Q: The target is a TfoX/Sxy family protein from a Chloroflexota bacterium: MAEHAMPSFSKSPPELAERFASVLDSYPQATRRKMFGYPAAFVGGNMATGLFRDRWVVRLPDDQVEAAKASGAESFEPAPGRRMKAFVLIPATDVEDDERIRGWVERGLAHAGSMPTKG

The starting design is an 83-residue minibinder: PPRRLSDREVRRALIEARRQGFGPEALLEIFLFLAFPGSPEFQDIAASPSAGREALRAFYEREKSRLSPEKRRLAEEILRELQ

Backbone model:
């Protein structure tokens, strides 16, 4: 594997950041704040969904992560060797579809809302 | 187990993030994520709505003895910017 792959943090495209905000406007139960400088949304102090570079990330229960990957979601690994098992990258084609992206976001918000509150 | 990044790798990642316009709060989060691979305590702090730069700073102060001098210098530079 290419160890020379450097971890890299680049800003989300403005259009994606605007779309994230627009979609999240439908879910007032979520609290938005930056995480690692990226837009993110939380329920009860648990991160539910957010952006990373040009991708959209969602947190899912363990039993849903594998099904999501079978449907085209990808493992989330923001730096080499740093896979975040509870999170997946939403397929880019689903991000472009309003109904599909809302489905992903709602699943992430429901999951985060079912977790113990942090605070 | 997550690979531990060299001083040069962390430094270059921070330089690039700074070039991309990430501010010192984001840089601190990025630094800690890279410097303490797989730390569940860091991940809990970073995701907490009541935590903030003070909790991240406290985590760093508790754990900094595990870091090389160069990584500590990089972190201290960021922390000075947050004052």

Where do they meet?

A: The binder covers the target's N-terminal loop around M6, P7 and F9, the turn at F36 and G37, and the loop carrying R82. It also reaches target R33, G45 and K118. All structures and outcomes here are computed, and none is measured in an experiment.

Q: What do the binder edits A26E and F42V do?

A: A26 grazes target F36 and G37, while binder F42 rests on F36. The modelled interaction gets weaker. The glutamate packs against F36 and G37, but the valine has no stable partner. Lost aromatic packing or a charge beside a nonpolar ring could be responsible.

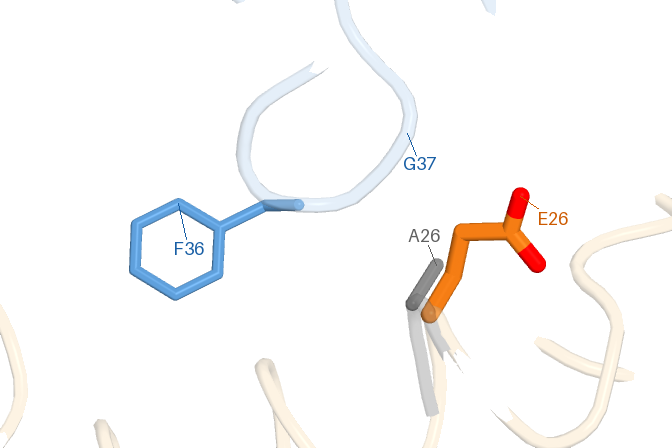
A26E beside target F36 and G37, with the old side chain gray, the new one orange and target residues blue. The close-ups each come from a single predicted structure, whose polar contacts are dashed; the description keeps to bonds found in a majority of the models.

Q: What if F42V comes with L34Q?

A: L34 lies against target P7 and F9, and binder F42 against target F36. This pair is predicted to destabilize the complex. Glutamine only brushes the leucine's partners, and valine again falls short, so the cost probably comes from thinner hydrophobic packing.

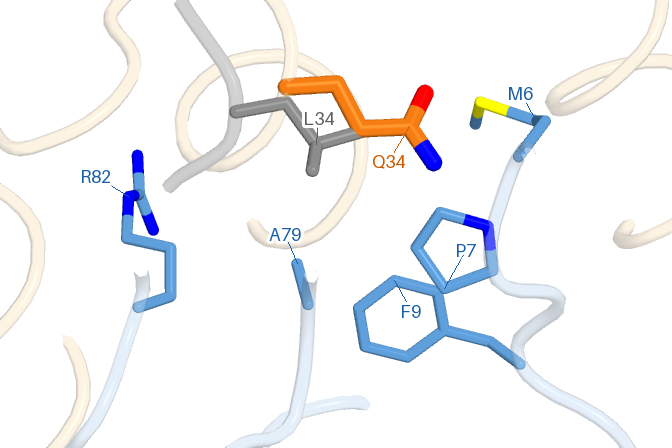
L34Q with target M6, P7, F9, A79 and R82.

Q: How about L5R with P49V?

A: L5 touches target P7, and P49 touches target G45. The modelled interaction stays about the same. Arginine hydrogen-bonds to the backbone of target A5, and valine adds packing on target R33 and F42. Losses elsewhere, including binder R3's hydrogen bond to target R82, may offset these gains. Neither edit is kept.

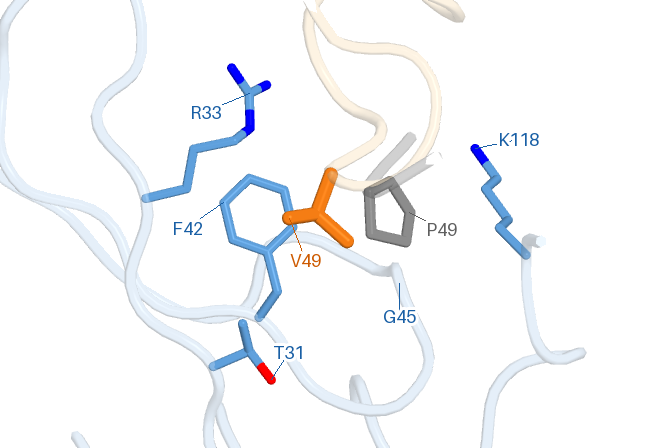
P49V near target T31, R33, F42 and G45.

Q: And I30L with S50M?

A: I30 sits against target F9, while S50 skims target G119. The modelled interaction weakens. Leucine still meets F9 and methionine finds no lasting contact, so the contacts offer little explanation.

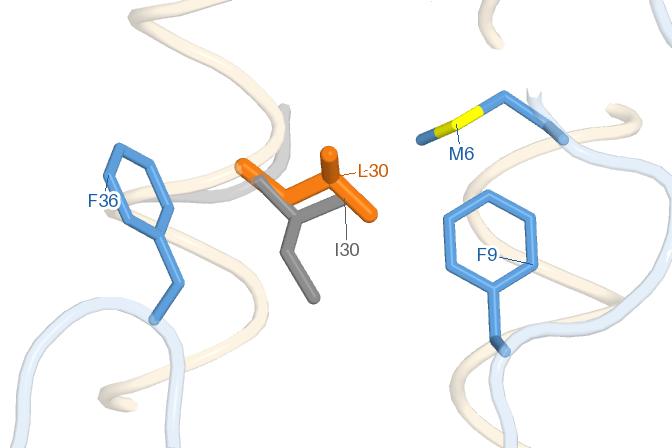
I30L among target M6, F9 and F36.

Q: What happens with R3P and F22V?

A: R3 makes a backbone hydrogen bond to target R82, and F22 nestles among target F9, S10, K11, G37 and Y38. The edits are predicted to destabilize the complex greatly. Proline keeps the bond, but valine retains only a faint contact with F9. Losing the ring from that pocket is the likelier cause.

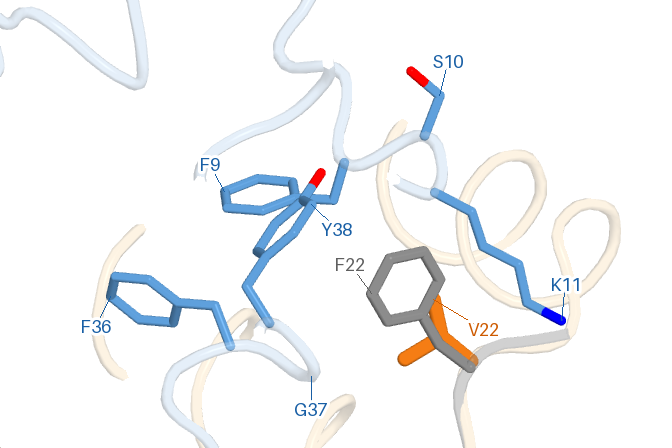
F22V with target F9, S10, K11, G37 and Y38.

Q: What about F22W with P49Y?

A: F22 occupies that pocket, and P49 lies on target G45. The modelled interaction gets much weaker. Yet tryptophan keeps most of the pocket contacts and hydrogen-bonds to the backbone of target F9, while tyrosine adds target T31, R33 and F42. The contacts don't explain the drop, though the larger rings may fit awkwardly.

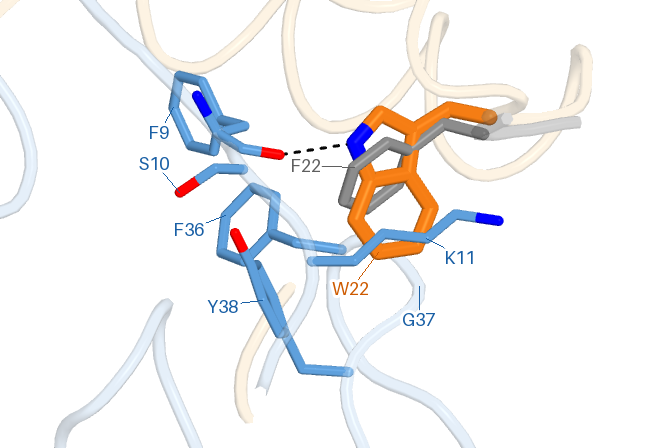
F22W with target F9, K11, G37 and Y38.

Q: How do A46E and S50A fare?

A: The backbone of A46 hydrogen-bonds to target R33, and S50 hardly reaches target G119. The predicted stability is essentially unchanged. Glutamate keeps the bond and leans on target M35, while alanine at 50 has no steady partner. A backbone bond can plausibly survive a change of side chain. The starting design remains the best design so far.

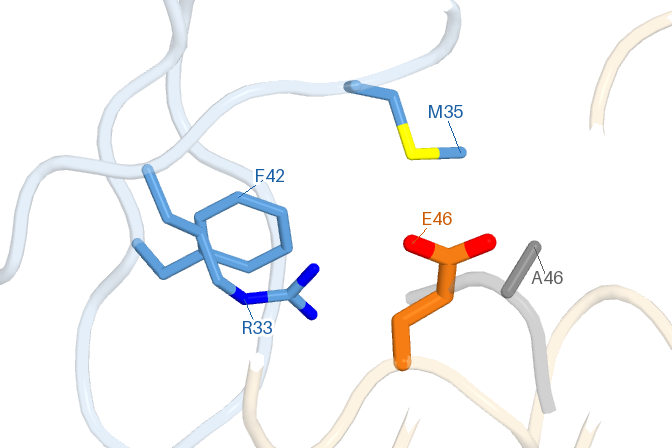
A46E near target R33, M35 and F42.

Q: What comes of E9A and A26H?

A: E9 rests on target M6, and A26 lightly touches target F36 and G37. The modelled interaction is weaker. Histidine packs against both and bonds to the G37 backbone, but alanine nearly loses M6, and binder F33 loses its hydrogen bond to target R82. These losses may outweigh the gain.

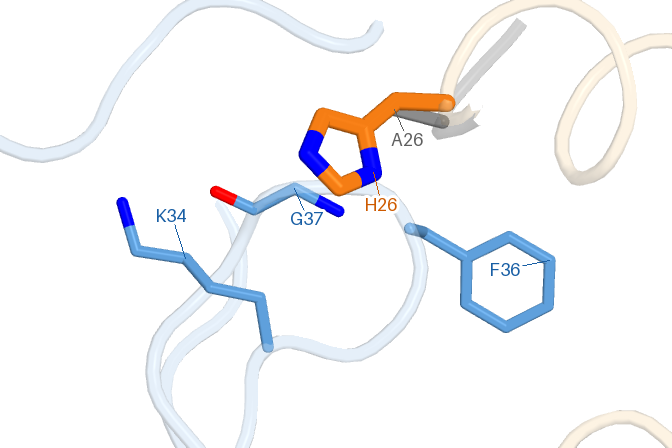
A26H beside target K34, F36 and G37.

Q: And F33W with P37Q?

A: F33 contacts target F36, P78, A79 and R82, and P37 also leans on R82. The pair is predicted to destabilize the complex. Tryptophan reaches target F9 but lets go of R82, which glutamine only grazes. Binder R3's bond to R82 goes too, suggesting a looser hold on that loop.

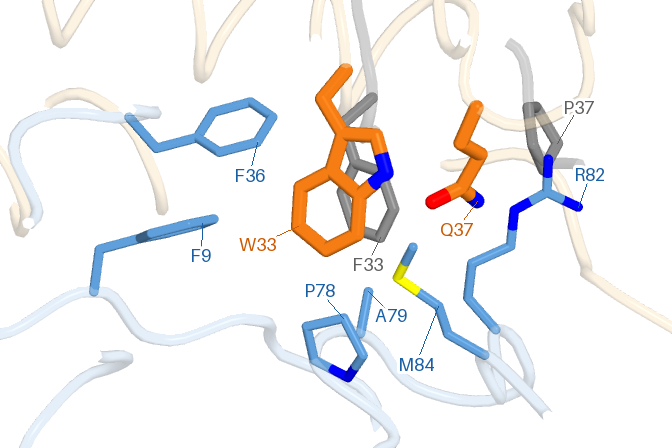
F33W and P37Q with target F9, F36, P78, A79 and R82.

Q: How does the variant with L5R and F22G compare?

A: L5 rests on target P7, and F22 sits in the pocket between target F9 and Y38. The modelled interaction gets weaker. Arginine shifts onto target M6, and glycine, having no side chain, makes no lasting contact. The vacant pocket probably matters most, although the contacts don't explain why this variant suffers less than the one with valine at 22.

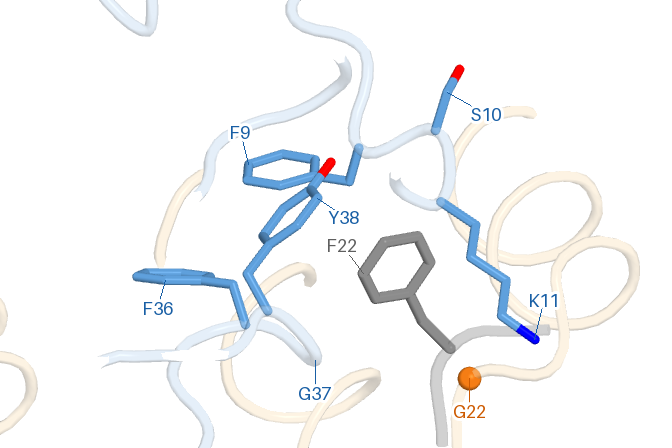
F22G with target F9, S10, K11, G37 and Y38.

Q: What do A17Y and F33R do?

A: A17 just brushes target F9, while F33 bridges target F36 and the R82 loop. The modelled interaction becomes far weaker. The binder cannot be placed reliably, so its new contacts are unknown. A charge in a largely nonpolar site, or crowding by tyrosine, could be the reason.

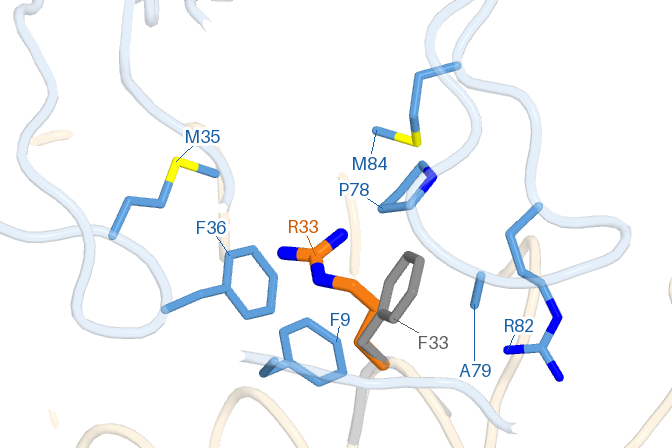
F33R laid onto the earlier design's pose, near target F36, P78, A79 and R82.

Q: How about A26V with L34I?

A: A26 sits at the edge of target F36 and G37, and L34 covers target P7 and F9. A large destabilization is predicted. Valine packs against the turn, and isoleucine gains a backbone bond to target R82 but loses F9. Binder F22 also loses target Y38. Both new residues branch close to the backbone, which may suit this helix and its packing poorly.

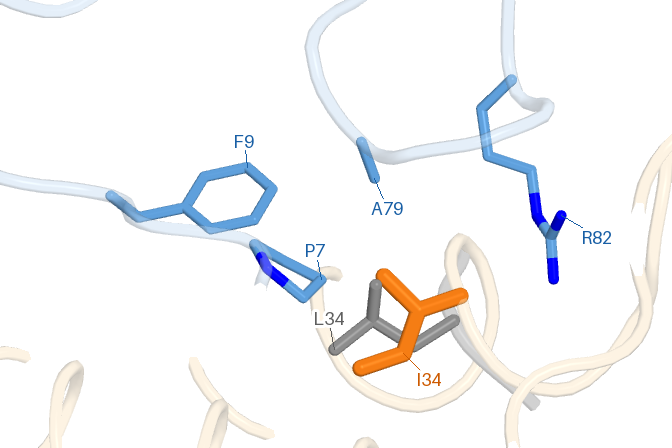
L34I with target P7, F9, A79 and R82.

Q: What about F22Q with L34T?

A: F22 fills its pocket, and L34 lies on target P7 and F9. The modelled interaction gets weaker. Both replacements make only glancing contacts, probably because these smaller, polar side chains cannot reproduce the hydrophobic packing around F9.

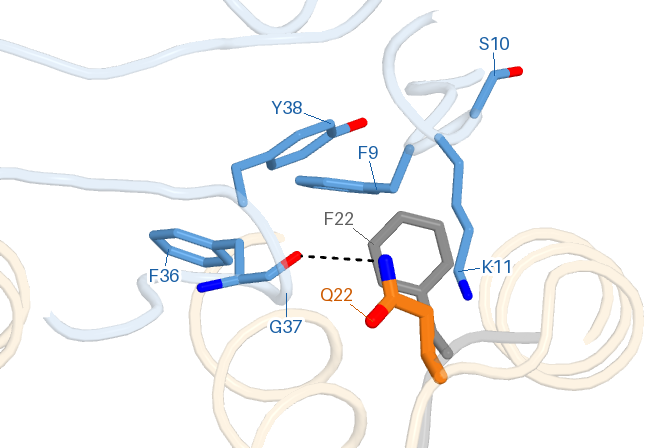
F22Q with target F9, K11, F36 and G37.

Q: What happens with A47T and P49E?

A: A47, at the end of the binder's third helix, skims target R33, M35, F42 and G45, and P49 in the following loop rests on G45. The modelled interaction gets much stronger. Threonine packs against target M47 and F87, and its backbone hydrogen-bonds to that of M47. Glutamate hydrogen-bonds to target T31, lies against target F42 and G45, and pairs its backbone with that of G45. Together they seem to fasten a loosely held segment onto the target's strands, though neither can be credited alone. This variant becomes the best design so far, and both edits are carried forward.

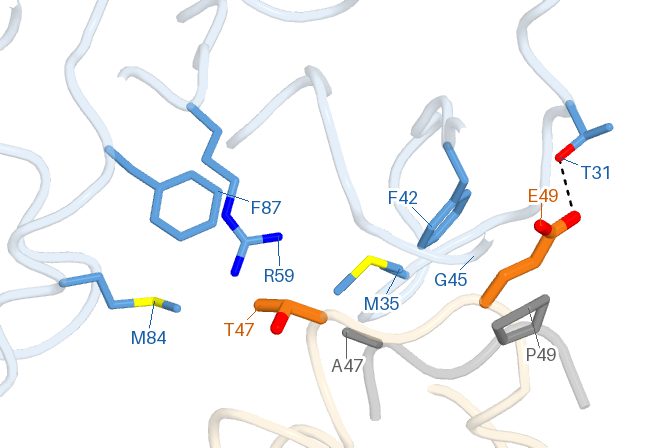
A47T and P49E with target T31, M35, F42, G45 and F87.

Q: On that design, what do E29A and I30M do?

A: Both are in the second helix. E29 leans on target F36 and hydrogen-bonds to its backbone, while I30 meets target F9. The pair is predicted to stabilize the complex. Alanine gives up the hydrogen bond but stays against F36, and methionine spans both F9 and F36. Binder E25 also gains a salt bridge with target R33. A flexible nonpolar chain may fit well between the two rings, and the new charge pair may help too. Both edits join the best design so far.

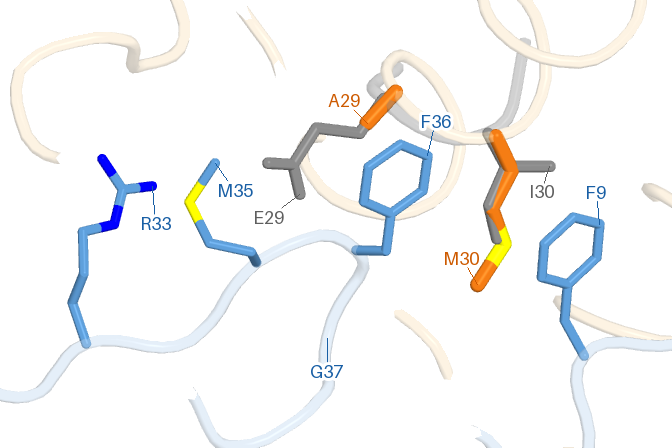
E29A and I30M with target F9, R33, M35, F36 and G37.

Q: And F22I with D44E?

A: F22 still has its pocket contacts, and D44 forms a salt bridge with target K118. The modelled interaction is far weaker. Glutamate preserves the bridge, but isoleucine only grazes target F9. Binder M30 and F33 also lose target F36, and binder L34 loses F9. This suggests that the ring at 22 helps seat the neighbouring helix as well as filling its own pocket.

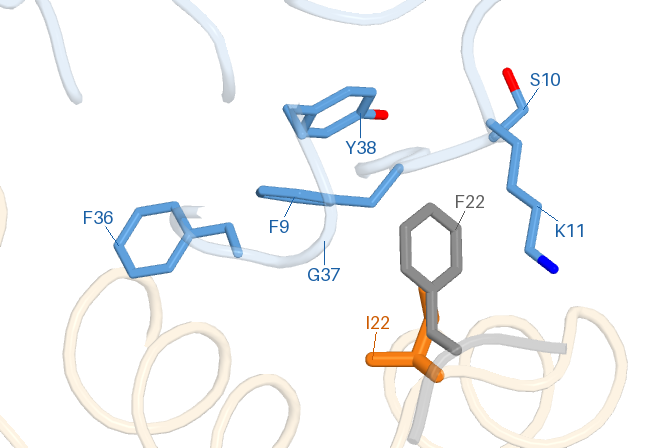
F22I with target F9, S10, K11, F36, G37 and Y38.

Q: How do A51Y and G52E fare?

A: The backbone of A51 hydrogen-bonds to target R33, which G52 lightly touches. The edits are predicted to destabilize the complex. Tyrosine keeps the bond and lies against target R33 and M35, while glutamate finds no stable partner. Binder E25 loses its salt bridge with R33, so the added packing may come at the price of a more useful contact. Replacing glycine could also strain the loop.

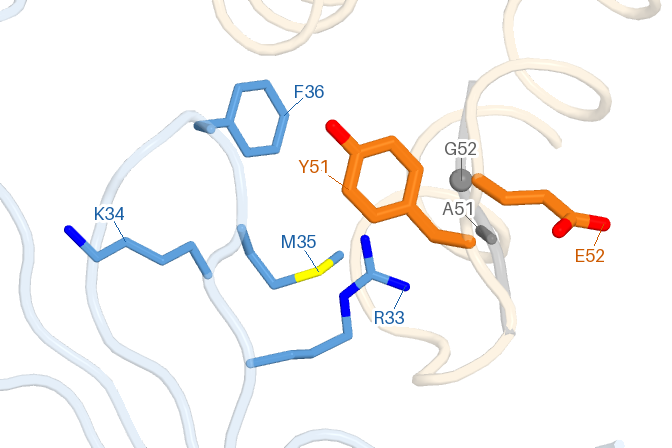
A51Y and G52E near target R33, K34, M35 and F36.

Q: What comes of L5Y and S50N?

A: In the best design so far, L5 rests on target P7 and R82, and S50 brushes target R33. The modelled interaction gets stronger. Tyrosine keeps the leucine's partners, adds target A79 and hydrogen-bonds to the backbone of target P80. Binder R3 gains contacts with target H4, A5 and G81, though binder F33 loses A79 and binder L34 loses target F9. Asparagine only skims target R33 and G119, so the likelier reason is that tyrosine, with its ring and hydroxyl, helps link two target loops. Both edits are kept.

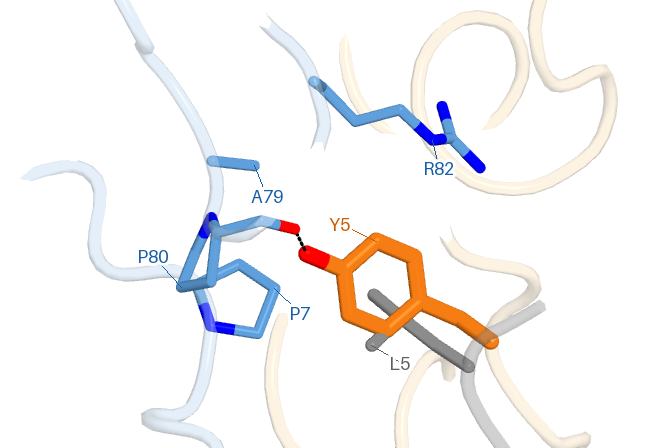
L5Y with target P7, A79, P80 and R82.

Q: What about R4Q with D44E?

A: R4 hardly reaches target R82, and D44 pairs with target K118. The modelled interaction holds about level. Glutamine is just as peripheral as the arginine, and glutamate keeps the salt bridge, so either acid appears to serve at 44. That also points to F22I as the cause of the earlier drop with D44E. Neither edit is carried forward.

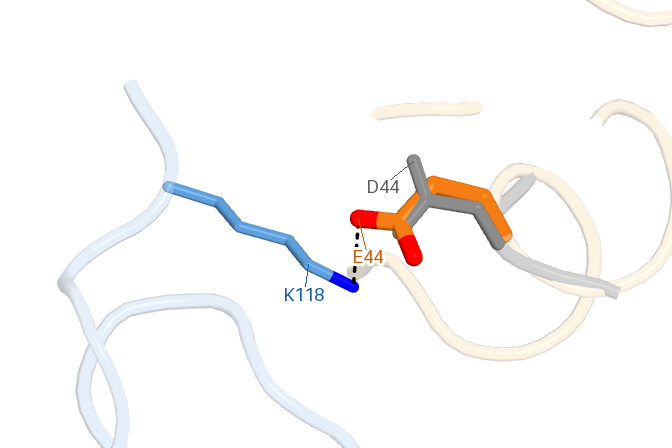
D44E beside target K118.

Q: Which design is the best overall?

A: It carries L5Y, E29A, I30M, A47T, P49E and S50N. Its interface is predicted with confidence, and its modelled interaction is much stronger than the starting design's. Its sequence is: PPRRYSDREVRRALIEARRQGFGPEALLAMFLFLAFPGSPEFQDIATSENAGREALRAFYEREKSRLSPEKRRLAEEILRELQ

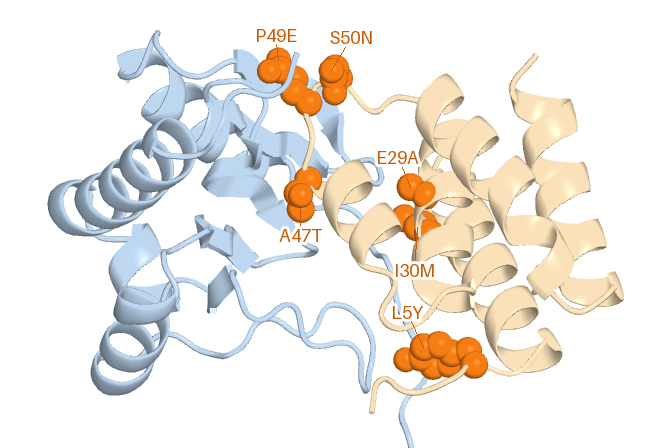
The whole final complex, with the target pale blue, the binder pale orange and the side chains that differ from the start as orange spheres.

Q: So what does this target want from a binder?

A: The predictions favor a closely fitted nonpolar core around target P7, F9 and F36. On the binder, that means phenylalanine at 22, 33 and 42, leucine at 34, a small residue at 26, and alanine at 29 paired with methionine at 30. Around that core they favor side chains that both pack and hydrogen-bond: tyrosine at 5 against the target's R82 loop, and glutamate at 49, together with threonine at 47, against its strands. Acids at binder 25 and 44 meet target R33 and K118.

They disfavor replacing binder F22, since every variant that does so has a weaker modelled interaction, whether the new residue is smaller, polar or larger. Variants with more bulk at 26, tryptophan or arginine at 33, a polar residue or isoleucine at 34, or valine at 42 also lose ground. Because the edits come in pairs, each single-position preference remains an inference.